This tutorial follows a small designed binder against the Choice-of-anchor C family protein from *Sphaerisporangium*.

Target sequence: MTVPSIRMKGRTAGQGPRWARRGNRWRRSRTGTGLLSALAALATVTAAPADATAGSNGSFETPVVRANAFQTFSSGQPMGAWSVTAGTVDLVGQGFWQAADGVQSLDLNGYGAGTISQTFSTLPRVKYELGYRLAGNPATGPAVKTGEIQVNDEVVGKFSFDTTGKTFPEMEYTRQKVSFVASGLSTTVRFASTVPGASGPVIDDVTLKSCLVVICHL

Starting binder sequence: METIELDLSGKNLYIEETFVVNDKPIIVIINYNEDTYLLTIDIYDEDGKYLTTFGFKIDKDTDEIEIPFS

Computed backbone of the complex, before any changes:
């Protein structure tokens, strides 16, 4: 089965200083080609079984996005073990910009601010450390990218990253962590952008480790 | 194989096309921004429901892009 393709002609190709999504107006036309119902519904998102870091897609390596590209996911869509639960996010493929772990990373703004969610199995009254790498999409403003982390609908952390002077090859991720005490056998973690626009905070290498021992080994 | 030819010689583009992929009609809106070299492909079902967007960084080695929708 072949897929449609786009062939480039007469282009002036180059590495611009930035990449940005172009916002555009919606248009629709109907065609006279043979039609089947396009009821390939977006898969209903189900919470993946929670695990600590293993199997959580914390490095955003699934699904695989084509190199030098990104794919937008919208509310109600799964993204590996993560679900998009509000707005839109962009899963960014190898080579589009620097990843912190593996080859893919997540921009928490697609067309605008988005939220991802995952539910983990936890032990009540146990302290957990949520770790992640943080950068921002420097293509468009605002320059400071902000967001928050929620655990069971409570904000447990806020984050901020200034993209001034950053570039796609040099995103300059920082290491971040937030701790919480699990209240039950299930813990829902959300990452949410709080900045407008199509260029949001970028996250990668999300880990969740219990602190049953003093040094939080898993 | 259905192929759209784009003339990227320094102009912004807006193109709307309809394809059939796996017996499903889709509407594809293609935009190219000459200032950022970003090509975006927005995909909608035949009823106008947004499905997804693919964005591509276009350089001198970009000759053809498959629309990875199935």
């Amino acid at each position: 089965m072949t897929v449609p393709s786009i062939r480039m002609k007469g282009r002036t190709a180059g590495q611009g200083p930035r990449w940005a999504r172009r916002g555009n107006r919606w248009r629709r036309s109907r065609t006279g080609t043979g039609l089947l119902s396009a009821l390939a519904a977006l898969a209903t998102v189900t919470a993946a079984p929670a695990d600590a870091t293993a199997g959580s897609n914390g490095s955003f390596e699934t699904p695989v996005v084509r190199a030098n590209a990104f794919q937008t996911f919208s509310s109600g869509q799964p993204m590996g073990a993560w679900s998009v639960t509000a707005g839109t996010v962009d899963l960014v493929g190898q080579g589009f910009w620097q990843a912190a772990d593996g080859v893919q990373s997540l921009d928490l703004n697609g067309y605008g601010a988005g939220t991802i969610s995952q539910t983990f199995s936890t032990l009540p009254r146990v302290k957990y450390e949520l770790g992640y790498r943080l950068a921002g999409n420097p293509a468009t403003g605002p320059a400071v990218k902000t967001g928050e982390i929620q655990v069971n609908d409570e904000v447990v952390g806020k984050f901020s990253f200034d993209t001034t002077g950053k570039t796609f090859p040099e995103m300059e991720y920082t290491r971040q962590k937030v701790s919480f005490v699990a209240s039950g056998l299930s813990t829902t973690v959300r990452f949410a952008s709080t900045v407008p626009g199509a260029s949001g905070p970028v996250i990668d290498d999300v880990t969740l480790k219990s602190c049953l021992v003093v040094i939080c080994h898993l | 194989m259905e192929t759209i030819e784009l003339d990227l010689s320094g102009k912004n583009l807006y193109i709307e096309e309809t394809f059939v992929v796996n017996d499903k009609p889709i509407i594809v809106i293609i935009n190219y921004n000459e200032d950022t070299y970003l090509l975006t492909i927005d995909i909608y079902d035949e009823d106008g429901k947004y499905l997804t967007t693919f964005g591509f960084k276009i350089d001198k080695d970009t000759d053809e892009i498959e629309i990875p929708f199935s």

Every structure and every change in binding described here was computed by a model that scores predicted interfaces; nothing was measured.

## Round 1: S9Y, I27L and G48D

Set against the running best, here the starting design, the three swaps together were predicted to be about equivalent, so none was kept. Binder S9 sat in a loop, only lightly touching target K9 and G10; as Y9 it leaned on target M1 instead. I27, in strand 3, and G48, in a loop, had no lasting contact with the target before or after. The binder settled into a different pose, and the contacts don't show why the result came out level.

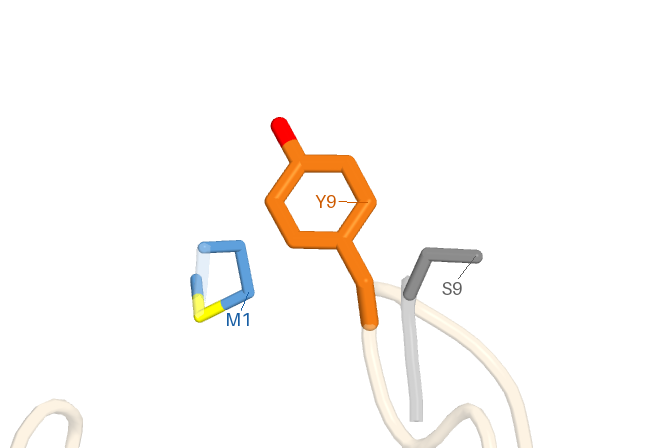
Close-up of S9Y near target M1, with the old side chain in gray, the new one in orange and the target's residues in blue. The close-ups each come from a single predicted structure, whose polar contacts are dashed; the text follows the consensus of the predictions, so the two can differ.

## Round 2: F54Y, K57G and I67L

Together these swaps were predicted to improve binding by a large margin, and all three were carried forward. In strand 5, binder F54 lay against target Q71, and Y54 did the same. K57, also in strand 5, had rested on target W19 and F96, and its side chain had hydrogen-bonded to the backbone of G95 and F96. G57 kept only the backbone pairing with N68. In the closing loop, L67 held the same places as I67, against target P4 and I6.

The pose shifted, and binder D63 gained a salt bridge with target R11. One possible reason for the gain is that losing a lysine eased charge repulsion with an arginine-rich target, but the round can't separate the three swaps.

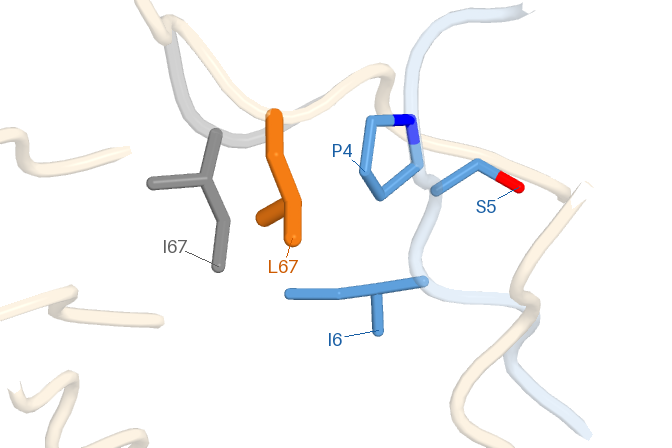
Close-up of I67L beside target P4, S5 and I6.

## Round 3: Y14K and L67Q

Modelled in complex with the target, the double variant was seemingly a much weaker binder, and the running best stayed as it was. Y14, in strand 2, had rested against target W26. L67 had paired through its backbone with target P4 and tucked its side chain against P4 and I6. With both swaps in place, the model could no longer settle the binder reliably on the target. The likely trouble is that a charged and a polar side chain replaced an aromatic and a greasy one, though the two weren't tested apart.

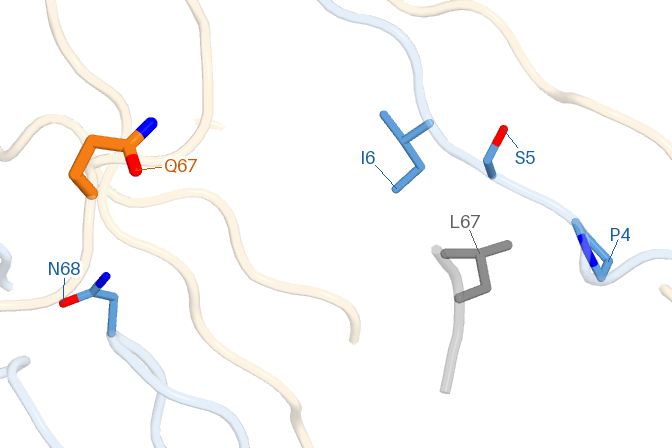
Close-up of L67Q, laid onto the earlier design's pose, near target P4, S5, I6 and N68.

## Round 4: E5Y, Y54V and L67T

It seems, on the model's prediction, that this triple variant would bind far less strongly than the running best, so it was dropped. E5, in strand 1, had formed a salt bridge with target K9. Y54, in strand 5, had covered target Q71, and L67 had sat against P4 and I6. No trustworthy placement came back for the variant. Tyrosine can't replace glutamate's negative charge, and threonine offers less greasy surface than leucine. Either could have contributed, but the round doesn't say which mattered.

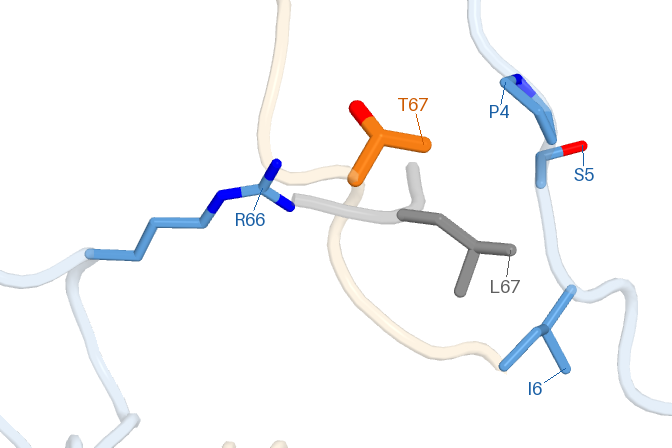
Close-up of L67T, laid onto the earlier design's pose, near target P4, S5, I6 and R66.

## Round 5: Y44F and F56L

Introduced into the binder together, these swaps gave a predicted affinity that was badly compromised, and the running best was retained. In strand 4, the side chain of Y44 had hydrogen-bonded to the backbone of target W26; F44 found no lasting partner. In strand 5, F56 had lain across target R66 and A69, while L56 touched only R66. The pose changed too. Phenylalanine lacks tyrosine's hydroxyl, which probably explains the lost hydrogen bond, but the pairing leaves the share of each swap open.

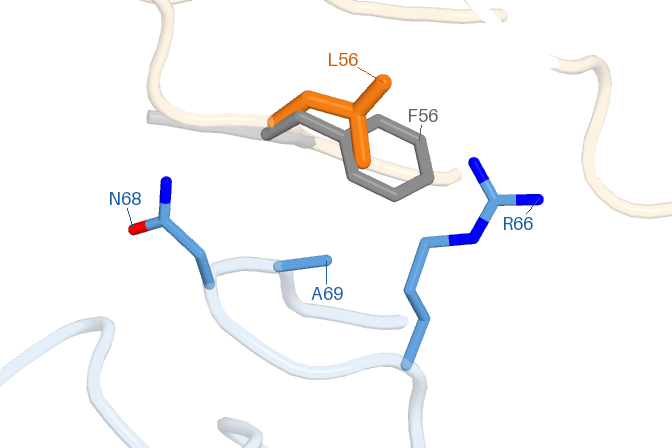
Close-up of F56L near target R66, N68 and A69.

## Round 6: E16P and E46I

The E16P, E46I form of the binder was predicted to grip the target far less tightly, and neither swap was carried on. E16, in strand 2, had held a salt bridge with target R30. E46, in a loop, had no steady contact at all. The model lost confidence in how the variant would sit. Proline carries no charge and fits poorly within a strand, so E16P is a reasonable suspect, but E46I came along with it.

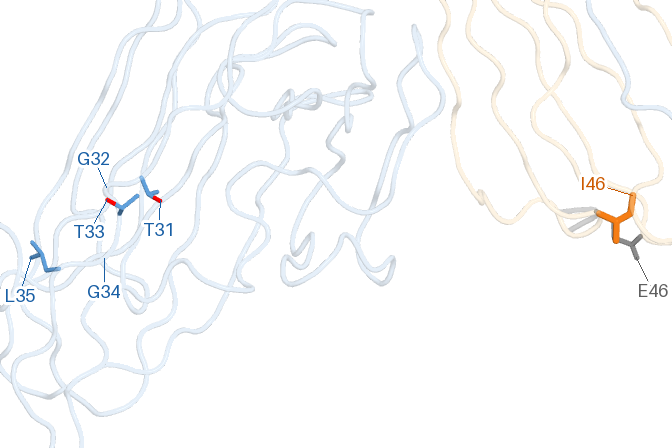
Close-up of E46I, with target T31, G32, T33, G34 and L35.

## Round 7: E46Y

Against the running best, this single swap was predicted to be far worse, and it was set aside. Neither E46 nor Y46 made a steady contact from its loop. The one recorded loss was elsewhere, where binder L38 no longer rested on target A20. That is too little to explain so large a drop. Removing a negative charge that faces a basic target may have played a part, even without a direct partner.

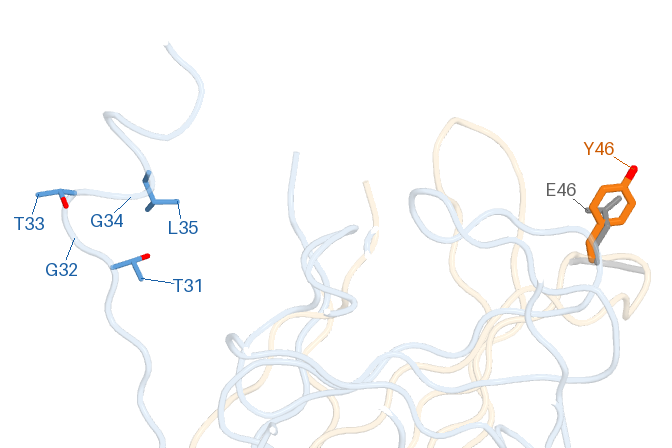
Close-up of E46Y, with target T31, G32, T33, G34 and L35.

## Round 8: E64Q

The swap was predicted to weaken binding, plainly though not drastically, and the running best held its place. E64, in strand 6, had hydrogen-bonded to target S5 and lain against it. Q64 did the same and reached R7 as well. Judged by that spot alone, the swap looks like a gain. Farther off, however, D63 lost its salt bridge with target R11, and L38 lost its contact with W19. Glutamine is neutral, so the missing negative charge near target R7 may have cost more than the extra contact returned.

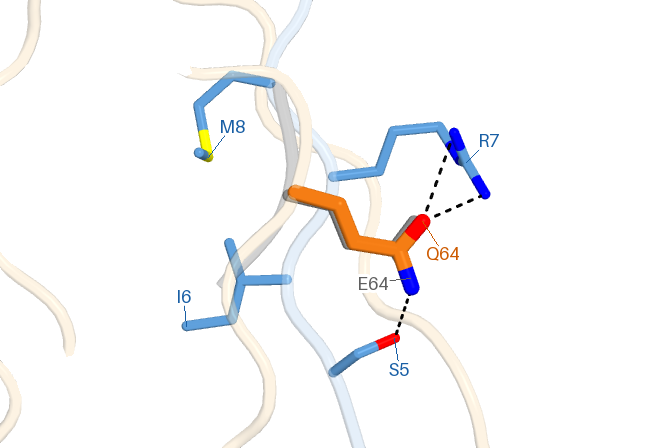
Close-up of E64Q near target S5, I6, R7 and M8.

## Round 9: L8Y and K60Q

Modelled in complex with the target, this pair was seemingly a far weaker binder, and it was not adopted. In its loop, Y8 kept everything L8 had: backbone pairing with target K9 and contact with M8 and R11. Q60, also in a loop, kept the backbone hydrogen bond to R11 and added a side-chain one to the backbone of Q15. Even so, the pose shifted, and binder T36 lost its hydrogen bond to the backbone of target A20. Tyrosine's extra bulk may have disturbed the fit, but the local contacts don't show it.

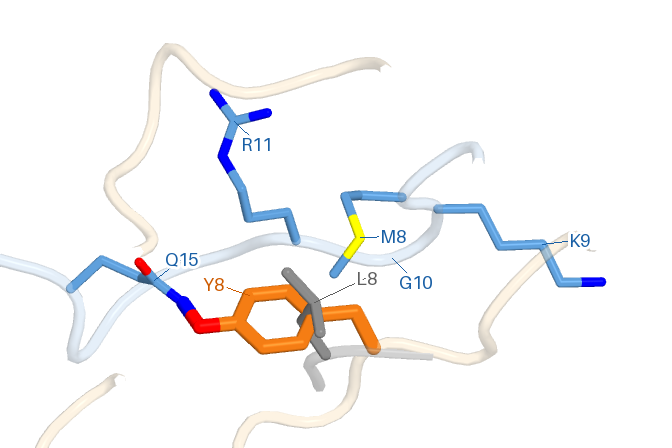
Close-up of L8Y near target M8, K9, G10, R11 and Q15.

## Round 10: L8A and N33D

It seems, by prediction, that this pair would bind more strongly than the running best, and both swaps were carried forward. A8 kept the backbone pairing with target K9 and the contact with R11, but no longer reached M8. In strand 3, N33 had made only slight contact with target R22, whereas D33 formed a salt bridge with it. Binder E16 also gained a salt bridge with R28, while L38 lost its contact with W19. Opposite charges meeting offer one plausible reason, though L8A may deserve some or all of the credit.

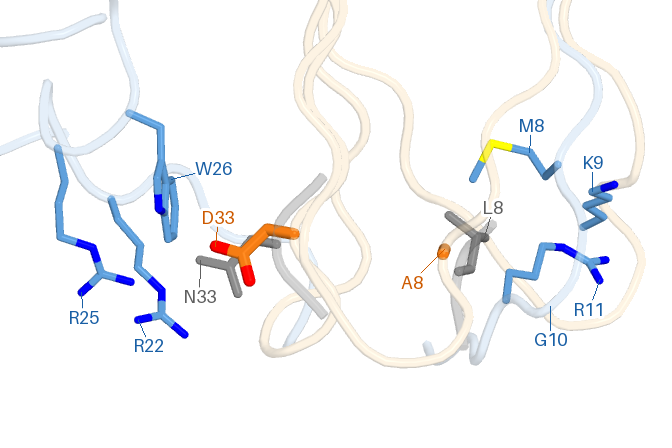
Close-up of L8A and N33D, with target M8, K9, G10, R11, R22, R25 and W26.

## Round 11: D42E

Introduced into the binder, this swap gave a predicted affinity that was improved, and E42 joined the running best. Both D42 and E42, in strand 4, hydrogen-bonded to target Y111. Around them, binder T53 came to rest on Y111 and E5 on K9, while Y50 let go of R27 and D7 of K9. Glutamate keeps aspartate's charge on a longer side chain, which may have suited this spot slightly better. The exchange of contacts is too even to prove it.

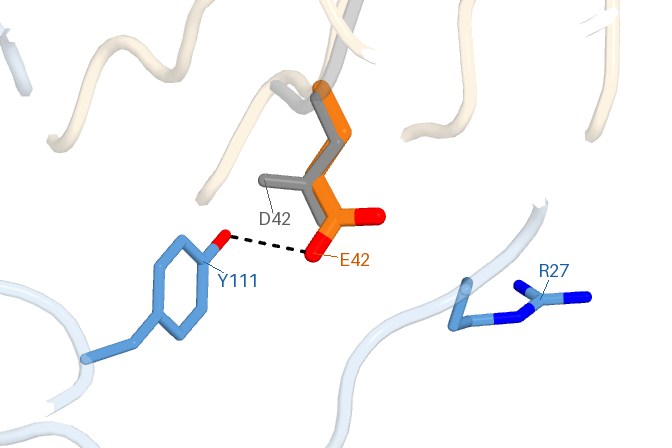
Close-up of D42E near target R27 and Y111.

## Round 12: L39E

The L39E form of the binder was predicted to grip the target far less tightly, so L39 stayed. In strand 4, L39 had made only light contact with target I6 and M8, yet with glutamate there the model could not place the binder dependably. A charged side chain is a poor match for two greasy neighbors, which is the likeliest reason.

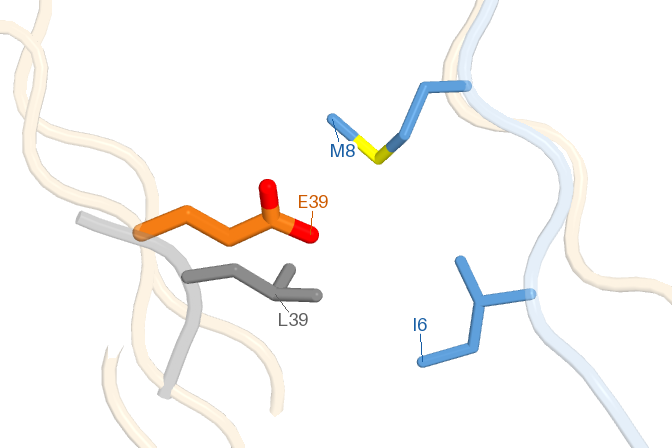
Close-up of L39E, laid onto the earlier design's pose, near target I6 and M8.

## Round 13: E16D, F56L and L67G

Compared with the running best, this triple variant was predicted to be far worse, and it was discarded. E16 had held its salt bridge with target R28, F56 had covered R66 and A69, and L67 had touched P4 and I6 while its backbone bonded to P4 and R66. None of this could be placed reliably afterwards. Glycine has no side chain to rest on P4 and I6, a probable weakness, but three swaps at once hide the main cause.

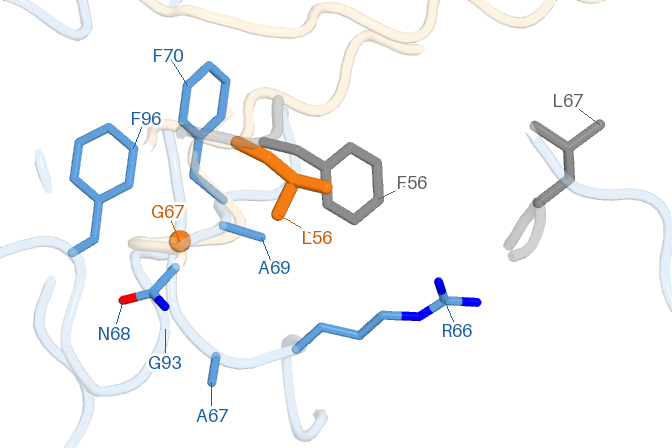
Close-up of L67G and F56L, laid onto the earlier design's pose, with target R66, A67, N68, A69, F70, G93 and F96.

## Round 14: F56Q

This swap was predicted to have almost no effect on binding, and F56 was kept. The aromatic ring had lain against target R66 and A69. In its place, the side chain of Q56 hydrogen-bonded to the backbone of target A67 and N68. One kind of contact seems to have paid for the other, so this strand 5 position appears to accept a polar side chain that finds partners.

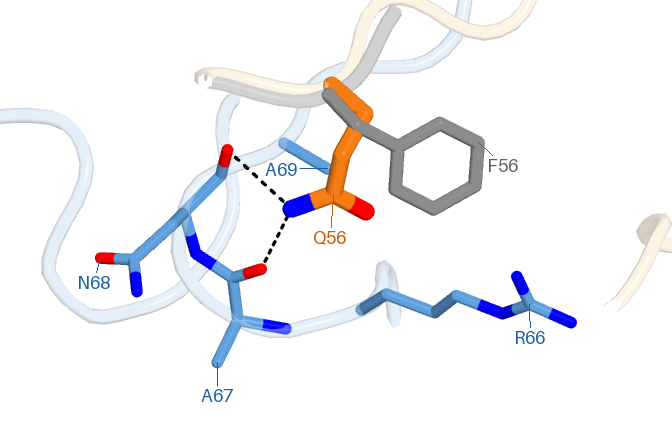
Close-up of F56Q near target R66, A67, N68 and A69.

## Round 15: D35N

Modelled in complex with the target, the variant was seemingly little different as a binder, and D35 remained. From its loop, D35 had bridged to target R22 and bonded to R18 through its backbone. N35, being neutral, kept only the backbone bond, and neighboring D33 lost its salt bridge with R22 as well. Since the prediction hardly moved, the bridges to R22 may matter less than they appear to, which also tempers the charge explanation for N33D.

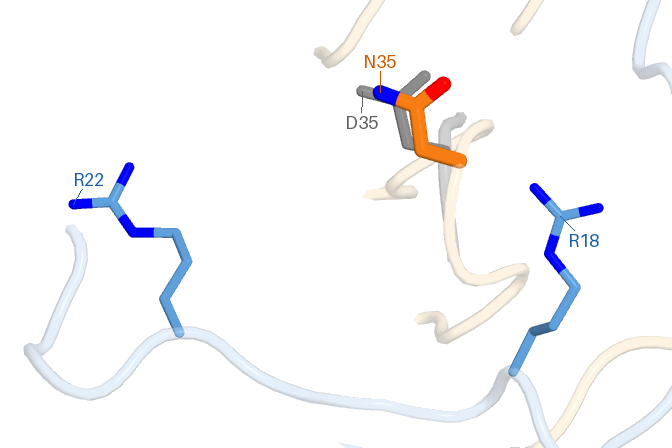
Close-up of D35N near target R18 and R22.

## Round 16: T3Y, I4A and L67Y

It seems, from the model, that this triple variant would bind far less strongly than the running best, which was left unchanged. In strand 1, T3 had rested on target R7, and I4 had paired through its backbone with S5 and R7. L67 had sat against P4 and I6. The variant had no dependable placement. Alanine gives up much of isoleucine's greasy bulk, and tyrosine is far larger than threonine or leucine; either change could have upset the fit.

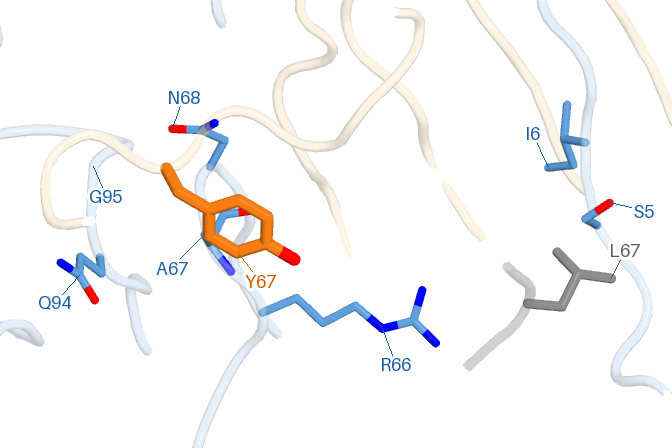
Close-up of L67Y, laid onto the earlier design's pose, with target S5, I6, R66, A67, N68, Q94 and G95.

## The best design

The overall best was the design reached in round 11, carrying F54Y, K57G, I67L, L8A, N33D and D42E. It was predicted to bind far more strongly than the starting design.

Final binder sequence: METIELDASGKNLYIEETFVVNDKPIIVIINYDEDTYLLTIEIYDEDGKYLTTYGFGIDKDTDEIELPFS

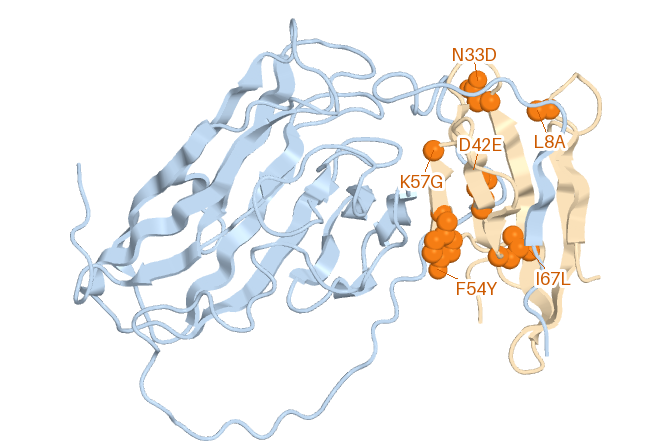
The whole final complex, with the target in pale blue, the binder in pale orange and the side chains that differ from the start as orange spheres.

## What this target wants from a binder

The predictions favor a binder whose strands pair with the target's along their backbones: strand 1 with S5, R7 and K9, strand 5 with N68, F70 and T72, and the end of the chain with P4, I6 and M8.

Around that frame, they favor acids facing a basic surface. E64 is the clearest case, since neutral glutamine alone cost affinity. E46 also looks worth keeping, although no contact explains why. E5 and E16 have salt-bridge partners, but were only changed in company. Not every acid counts equally: D35N was nearly neutral. At position 42, glutamate was preferred to aspartate beside Y111.

Greasy side chains suit the places near target P4, I6 and M8. L39 should not become charged. At position 67, leucine is the safe choice; glutamine, threonine, glycine and tyrosine all appeared in failed combinations, though never alone. Position 56 is more forgiving, accepting phenylalanine or glutamine, while leucine there remains unproven.

Finally, small residues were carried forward at positions 8 and 57, as alanine and glycine, though always with other swaps. The predictions advise against bulk at 8 and lysine at 57, but only tentatively. More contacts at one spot, as E64Q showed, do not guarantee a better binder.